Mutating a minibinder against a sea urchin C2 domain protein

The target is a C2 domain-containing protein from Euechinoidea.

Target sequence: MITGNLGRLLISLAYLPSLERLSCVILRAKDVKCEKGTNVSSLETYVKVTLMCGVDKVKSRKTAIIRGTDNPVYTESLCFVVPMSYIDETSLVIQLTQHAQLKKDKILGQVILGPYIYTQGSAISHWGKMLARREAAKQWHNLYL

Starting minibinder: DPEARALANEAYQLALILHAGEEPNPKVERRFKRVMARYGDVIRRKGLTPDSEAMGVIFRLYRDYRSR

Co-folded model of the target and the binder:
Amino acid sequence: MITGNLGRLLISLAYLPSLERLSCVILRAKDVKCEKGTNVSSLETYVKVTLMCGVDKVKSRKTAIIRGTDNPVYTESLCFVVPMSYIDETSLVIQLTQHAQLKKDKILGQVILGPYIYTQGSAISHWGKMLARREAAKQWHNLYL
Amino acid sequence: DPEARALANEAYQLALILHAGEEPNPKVERRFKRVMARYGDVIRRKGLTPDSEAMGVIFRLYRDYRSR
């Protein structure tokens, strides 16, 4: 797998069945590639996480906007209610997004975490560790479009 | 109980942040301790049984954070 030139995102992933909580801690990003023509000093980014059930979008949550850096630190937990009976059909679409005031926000890069059918490579091993151990697992992910 | 469950979830999210972080985070740690105290108060006031699985996970996350 080619290391993406769109940056990397550090994510901790955890599932706690007794609370029915699927949790995604968005820690920080590194080497984010902003839209052509954007100065890093004016760059505004956030991370949007969308809970999917199969191919259907269920719910989205966003981090706060971090400004002025292509190495943003978010340190936010985004959590979703996911009953145990649905976890095998669940995935997270995680999108590093550039905020824009006068036009649509732009996805700078993304990664999908979930079962193999909805994700790729190293992301599926992260999902597997989360499910197998019921422990929080932290991993860097390359971002793609 | 919705109140106890909400506090347990808040404590869990804070513990996850502490555990995932690379540096001490006193602000989040203080919030975590306050939320845990409130959880205990609700359990005692309402005569509830604590969620032992959730509490076990939460305390393990916090202990791992503290041991660094």
């Amino acid at each position: 797998m080619i290391t993406g030139n769109l940056g990397r995102l550090l994510i901790s992933l955890a599932y706690l069945p007794s609370l029915e909580r699927l949790s995604c801690v968005i820690l920080r990003a590194k080497d984010v590639k902003c839209e052509k023509g954007t100065n890093v000093s004016s760059l505004e980014t956030y991370v949007k996480v969308t809970l999917m059930c199969g191919v259907d979008k269920v719910k989205s949550r966003k981090t706060a906007i971090i400004r002025g850096t292509d190495n943003p630190v978010y340190t936010e937990s985004l959590c979703f209610v996911v009953p145990m009976s649905y976890i095998d059909e669940t995935s997270l679409v995680i999108q590093l997004t550039q905020h824009a005031q006068l036009k649509k926000d732009k996805i700078l890069g993304q990664v999908i975490l979930g079962p193999y059918i909805y994700t790729q490579g190293s992301a599926i091993s992260h999902w597997g560790k989360m499910l197998a151990r019921r422990e929080a697992a932290k991993q860097w992910h390359n971002l793609y479009l | 109980d919705p109140e106890a469950r909400a506090l347990a979830n808040e404590a869990y999210q804070l513990a996850l942040i502490l555990h995932a972080g690379e540096e001490p985070n006193p602000k989040v740690e203080r919030r975590f301790k306050r939320v845990m105290a409130r959880y205990g108060d609700v359990i005692r006031r309402k005569g509830l049984t604590p969620d032992s699985e959730a509490m076990g996970v939460i305390f393990r996350l916090y202990r791992d954070y503290r041991s660094r």

All structures here are computed, and each change in binding reflects how a model judges that variant's predicted interface, with nothing measured.

Does H19E compromise predicted binding relative to the starting design? H19, in the binder's first helix, only grazes the target's loop residue A136. No, it is a predicted improvement. The glutamate makes the same light contact, while binder E53 gains a hydrogen bond to the backbone of target S18. The local contacts do not explain the gain. This candidate becomes the working design.

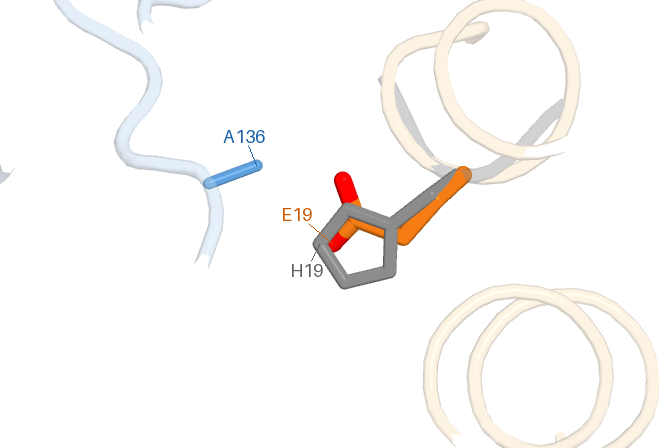
H19E beside target A136, with the old side chain in gray, the new one in orange and target residues in blue. The close-ups each come from a single predicted structure, whose polar contacts are dashed; some don't hold up in repeat predictions, and the text doesn't count them.

Would R5I, N9E and I43V together help or hurt the modelled interaction? In the first helix, binder R5 hydrogen-bonds to the backbone of target S18 and L19, packs on L19 and pairs with E20, but lies near the like charge of R21. Binder N9 hydrogen-bonds to and packs on that R21, while I43, in the second helix, has no lasting target contact. Neither, really, so the working design stays. I5 loses the arginine's contacts, E9 forms a salt bridge with target R21, and binder R60 gains one with target E135. Gains and losses may cancel.

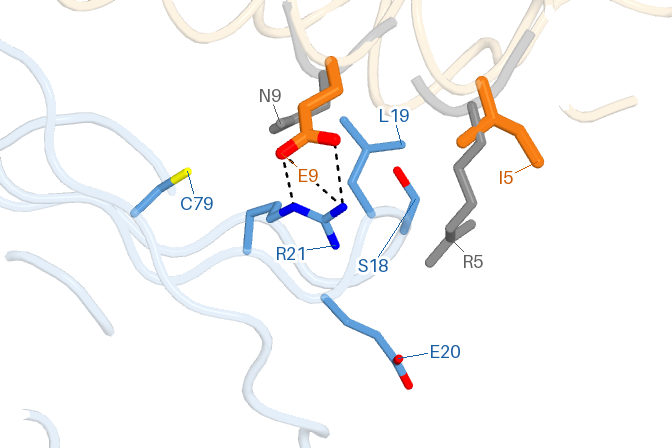
N9E and R5I with target S18, L19, E20, R21 and C79.

We would like to know whether combining E19F, E53L and L61A is a predicted downgrade. Binder E19 and the third helix's L61 only brush target A136. E53, also in the third helix, packs on target L16 and S18, hydrogen-bonds to S18 and forms a salt bridge with R134. Yes, a large one. The binder adopts another pose, with F19 against target V55 and L53 off the interface. Losing E53's polar bonds is a plausible cause, though the three mutations cannot be separated.

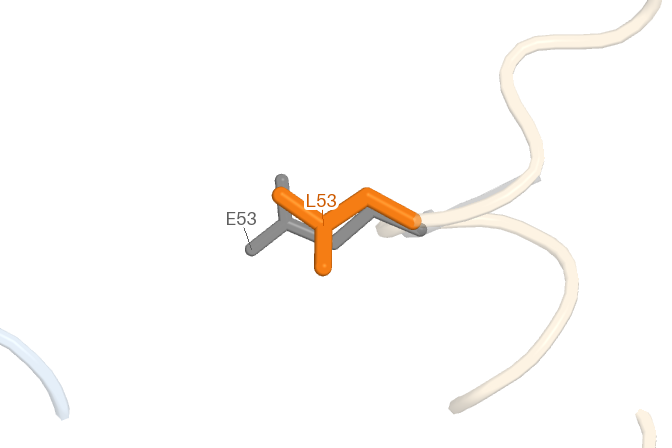
E53L, with the old binder laid onto the new pose and no target residue close enough to draw.

Does S67A compromise predicted binding? Binder S67, near the end of the third helix, makes no steady contact with the target. No, it roughly matches the working design, which is retained. Alanine also stays clear of the target, so the hydroxyl seems unimportant to the interface.

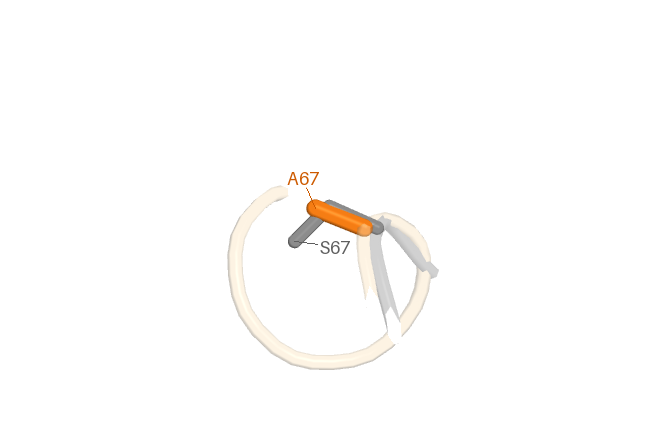
S67A, with no target residue close enough to draw.

Would L16F help or hurt? Binder L16, in the first helix, packs against A14 on a target strand. It hurts predicted binding badly, and the model cannot place the binder with confidence. A plausible reading is that leucine fits closely over the small alanine, where a rigid, larger ring is hard to accommodate.

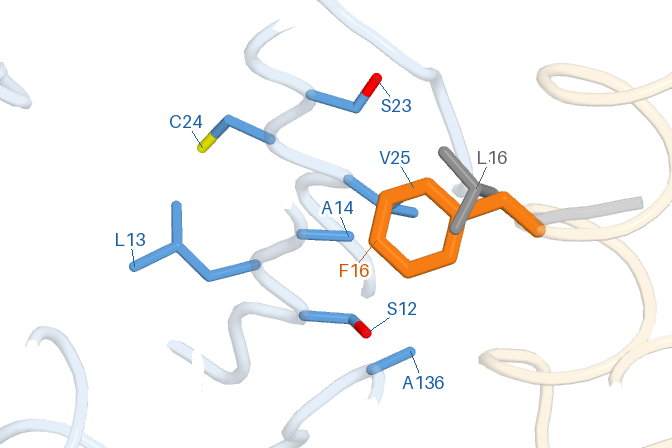
L16F with target S12, L13, A14, S23, C24, V25 and A136.

Should Y12V be considered a downgrade from the working design? Binder Y12, in the first helix, lies against the target's L16 and L19. Yes, the predicted drop is large, and no reliable binding arrangement emerges. Valine is hydrophobic, but probably too short to cover those leucines as a broad ring does.

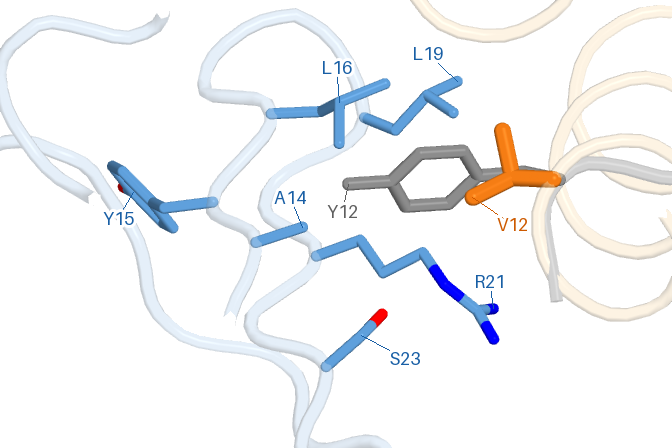
Y12V with target A14, Y15, L16, L19, R21 and S23.

Does I17Y compromise the modelled interaction? Binder I17, in the first helix, packs on the target's strand residue S77. Yes, severely, leaving the binder's placement uncertain. The spot may suit a compact aliphatic side chain and lack room for tyrosine's long ring.

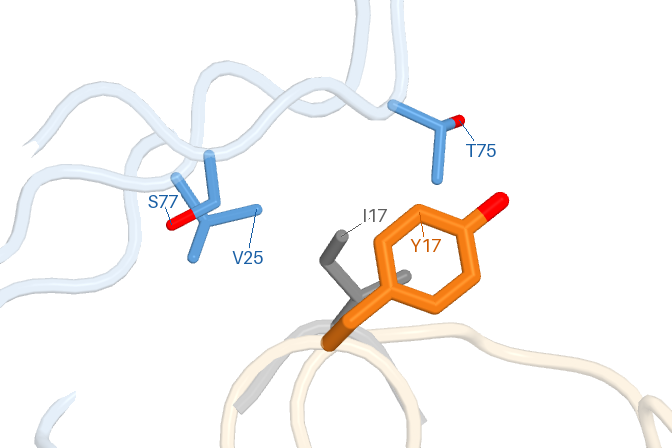
I17Y with target V25, T75 and S77.

Would Y12M help or hurt? The mutation replaces the binder ring that rests on target L16 and L19. It hurts, by a large predicted margin. Methionine packs on target L16 and R21 but no longer on L19. Binder L16, E53 and R60 pick up packing, while N9 loses its packing on target R21 and Q13 its hydrogen bond to target S23. A flexible chain apparently cannot hold this region as a flat ring does.

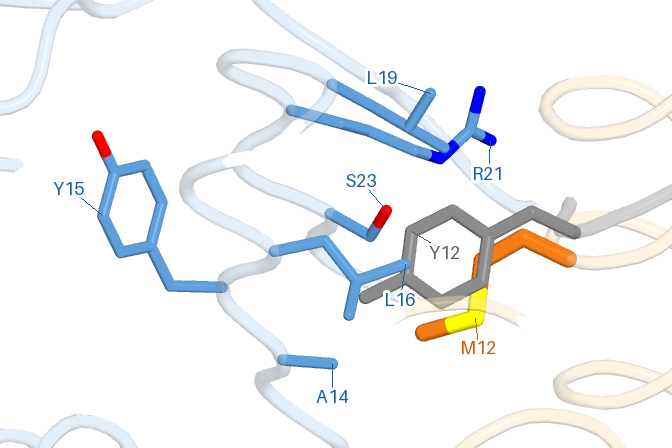
Y12M with target A14, Y15, L16, L19, R21 and S23.

We would like to know whether Y12H, L16I and R60Q together make a downgrade. Binder Y12 covers target L16 and L19, binder L16 sits on target A14, and R60, in the third helix, just reaches target E135. Yes, a steep predicted one, with no trustworthy pose. Histidine is smaller and more polar than tyrosine, and isoleucine branches closer to the backbone than leucine. Either could disturb the packing, but no single mutation can be blamed.

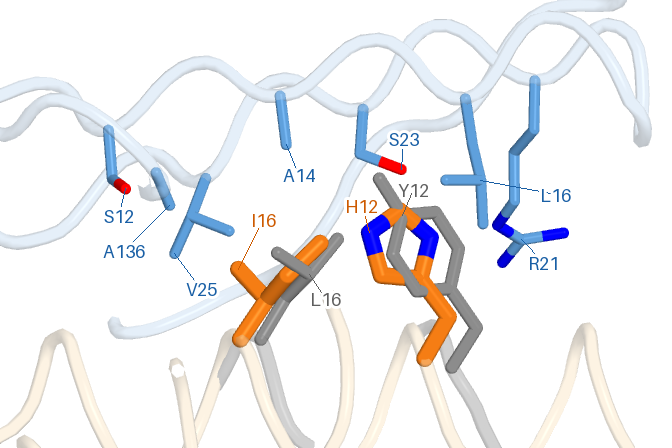
Y12H and L16I with target S12, A14, L16, R21, S23, V25 and A136.

Does Q13M compromise predicted binding? Binder Q13, in the first helix, hydrogen-bonds to the target's strand residues S23 and S77 and packs on C79. Yes, greatly. Methionine keeps the contact with C79 but forms neither hydrogen bond, and new packing of binder Y12 on target R21 does not compensate. Since the two side chains are similar in size, the amide's pairing with the serines is probably what matters.

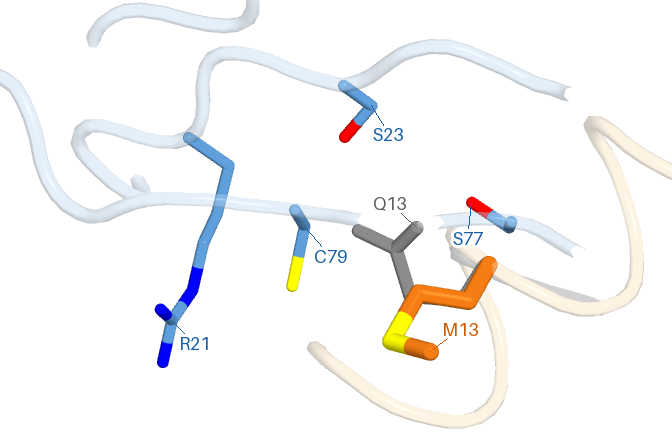
Q13M with target R21, S23, S77 and C79.

Would L16A help or hurt? Here again the original is the binder leucine packed on target A14. It hurts the prediction sharply, and the model finds no convincing way to dock the binder. Alanine likely leaves a gap. Taken with L16F, this suggests a site that is particular about size in both directions.

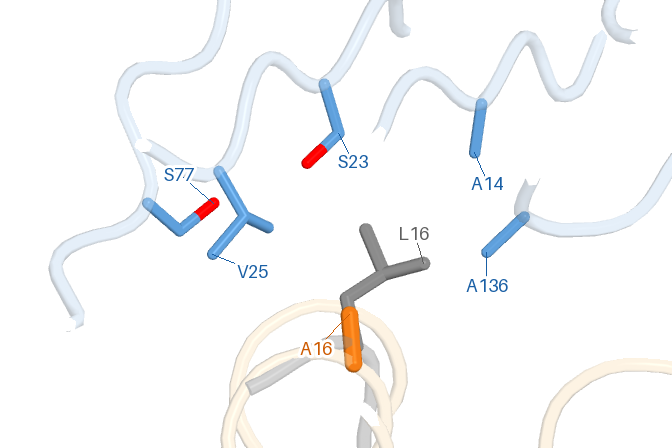
L16A with target A14, S23, V25, S77 and A136.

Is the candidate with I17M, D51E and E53W a downgrade? Binder I17 packs on target S77, and D51, in the loop before the third helix, hydrogen-bonds to target S18. Binder E53 also bonds to S18, packs on target L16 and pairs with R134. Yes, it is predicted to be far worse, with no dependable pose. Tryptophan removes a charge and adds bulk, while the longer glutamate at 51 may overshoot S18. Any of the three mutations could contribute.

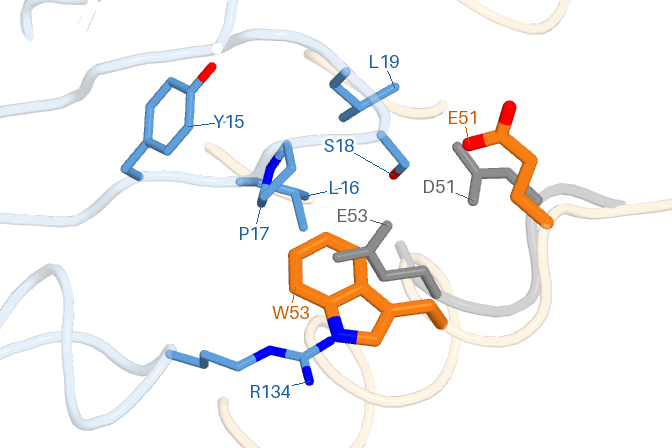
E53W and D51E, with the variant laid onto the earlier design's pose, beside target Y15, L16, P17, S18, L19 and R134.

Does Y12F compromise predicted binding? The binder's tyrosine contacts target L16 and L19. No, it about matches the working design, which stays in place. Phenylalanine packs on target A14, L16 and R21. Set beside valine and methionine, this suggests that the aromatic ring is the important feature and the hydroxyl is dispensable.

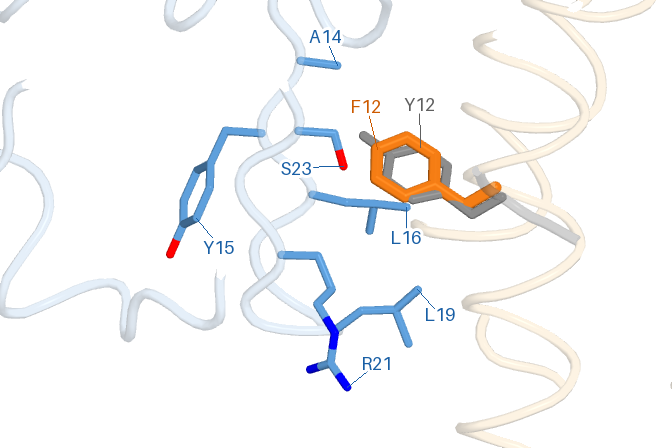
Y12F with target A14, Y15, L16, L19, R21 and S23.

Would P2R help or hurt? Binder P2, at the start of the first helix, has no persistent target contact. Neither, really, in the prediction, and the mutation is not kept. Arginine finds no steady partner either, probably because the position is too far from the target.

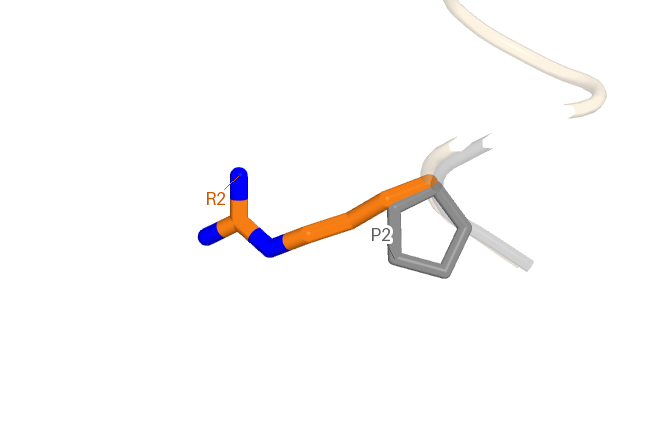
P2R, with no target residue close enough to draw.

We would like to know whether R5V, K33L and L61Q together are a downgrade. Binder R5 bonds to the backbone of target S18 and L19, packs on L19 and pairs with E20, while sitting near the positive R21. Binder K33, in the second helix, makes no steady contact, and L61 grazes target A136. No, they are a predicted upgrade, and all three join H19E in the working design. V5 only brushes target L19, and L33 and Q61 have no lasting contacts. Relieving the repulsion from R21 may help, but the candidate containing R5I also removed that charge without a net gain. The contacts leave the cause unresolved.

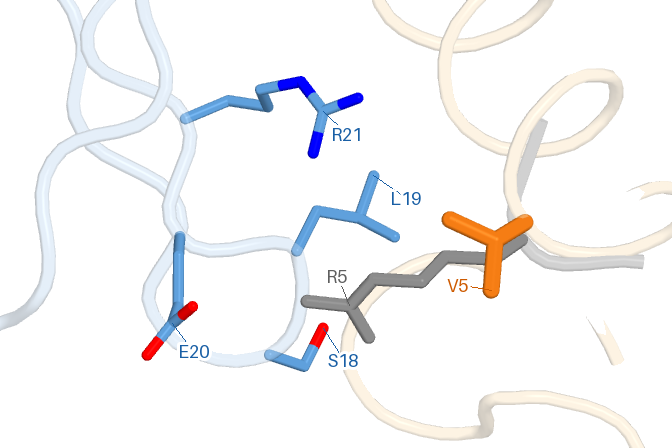
R5V with target S18, L19, E20 and R21.

Does S67A compromise predicted binding in this new working design? Binder S67 still has no steady target contact. No, it is again about level and is not adopted. The alanine stays off the interface. Elsewhere binder A8 gains packing on target L19 and Q13 loses packing on target S77, with little apparent net effect.

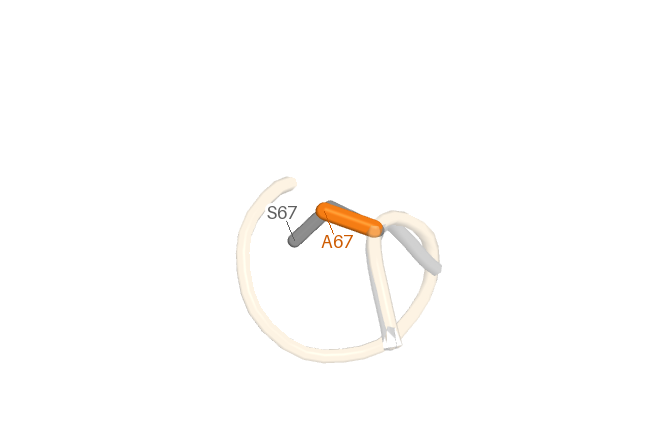
S67A in the updated design, with no target residue close enough to draw.

Would A20W help or hurt? Binder A20, at the end of the first helix, packs on target V25 and L27, and its backbone hydrogen-bonds to target K138. It hurts predicted binding heavily, and no pose is modelled with confidence. Alanine probably lets the helix lie close to the target's strands, and tryptophan's bulk would push it away.

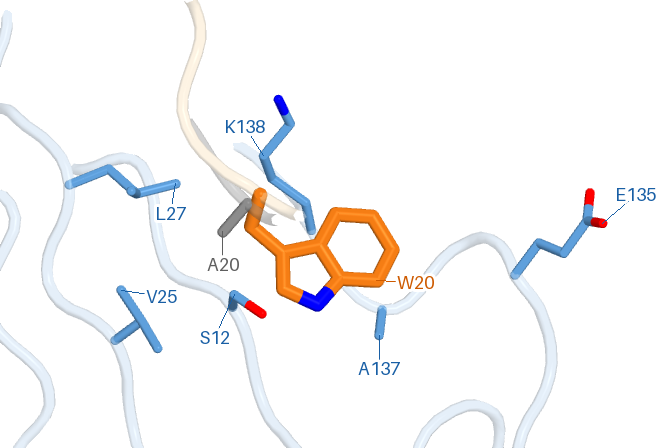
A20W with target S12, V25, L27, E135, A137 and K138.

The best design overall carries R5V, H19E, K33L and L61Q. It has a confidently modelled interface and is predicted to bind far better than the starting design.

Final sequence: DPEAVALANEAYQLALILEAGEEPNPKVERRFLRVMARYGDVIRRKGLTPDSEAMGVIFRQYRDYRSR

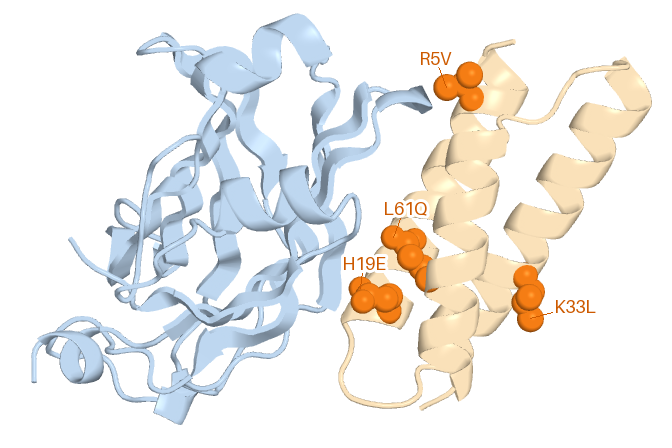
The final complex, with the target in pale blue, the binder in pale orange and the side chains that differ from the start as orange spheres.

For this target, the predictions favor a first helix fitted closely to the strands. Binder position 12 needs an aromatic ring, tyrosine or phenylalanine, near target L16. Position 13 favors glutamine bonded to target S23 and S77. Position 16 favors leucine over target A14, position 17 a compact isoleucine against target S77, and position 20 a small alanine against target V25 and L27.

The predictions also favor keeping binder D51 and E53 bonded to target S18, although these were changed only alongside other mutations. Binder N9 on target R21, E22 paired with target R28, and A54 and V57 on target L19 and L16 complete the modelled interface, but their individual worth is untested.

Avoid bulky rings at binder positions 16, 17 and 20, shrinking 16, and losing the ring at 12 or the amide at 13. The predicted gains come from changes at the rim or away from the interface, with those central residues left intact.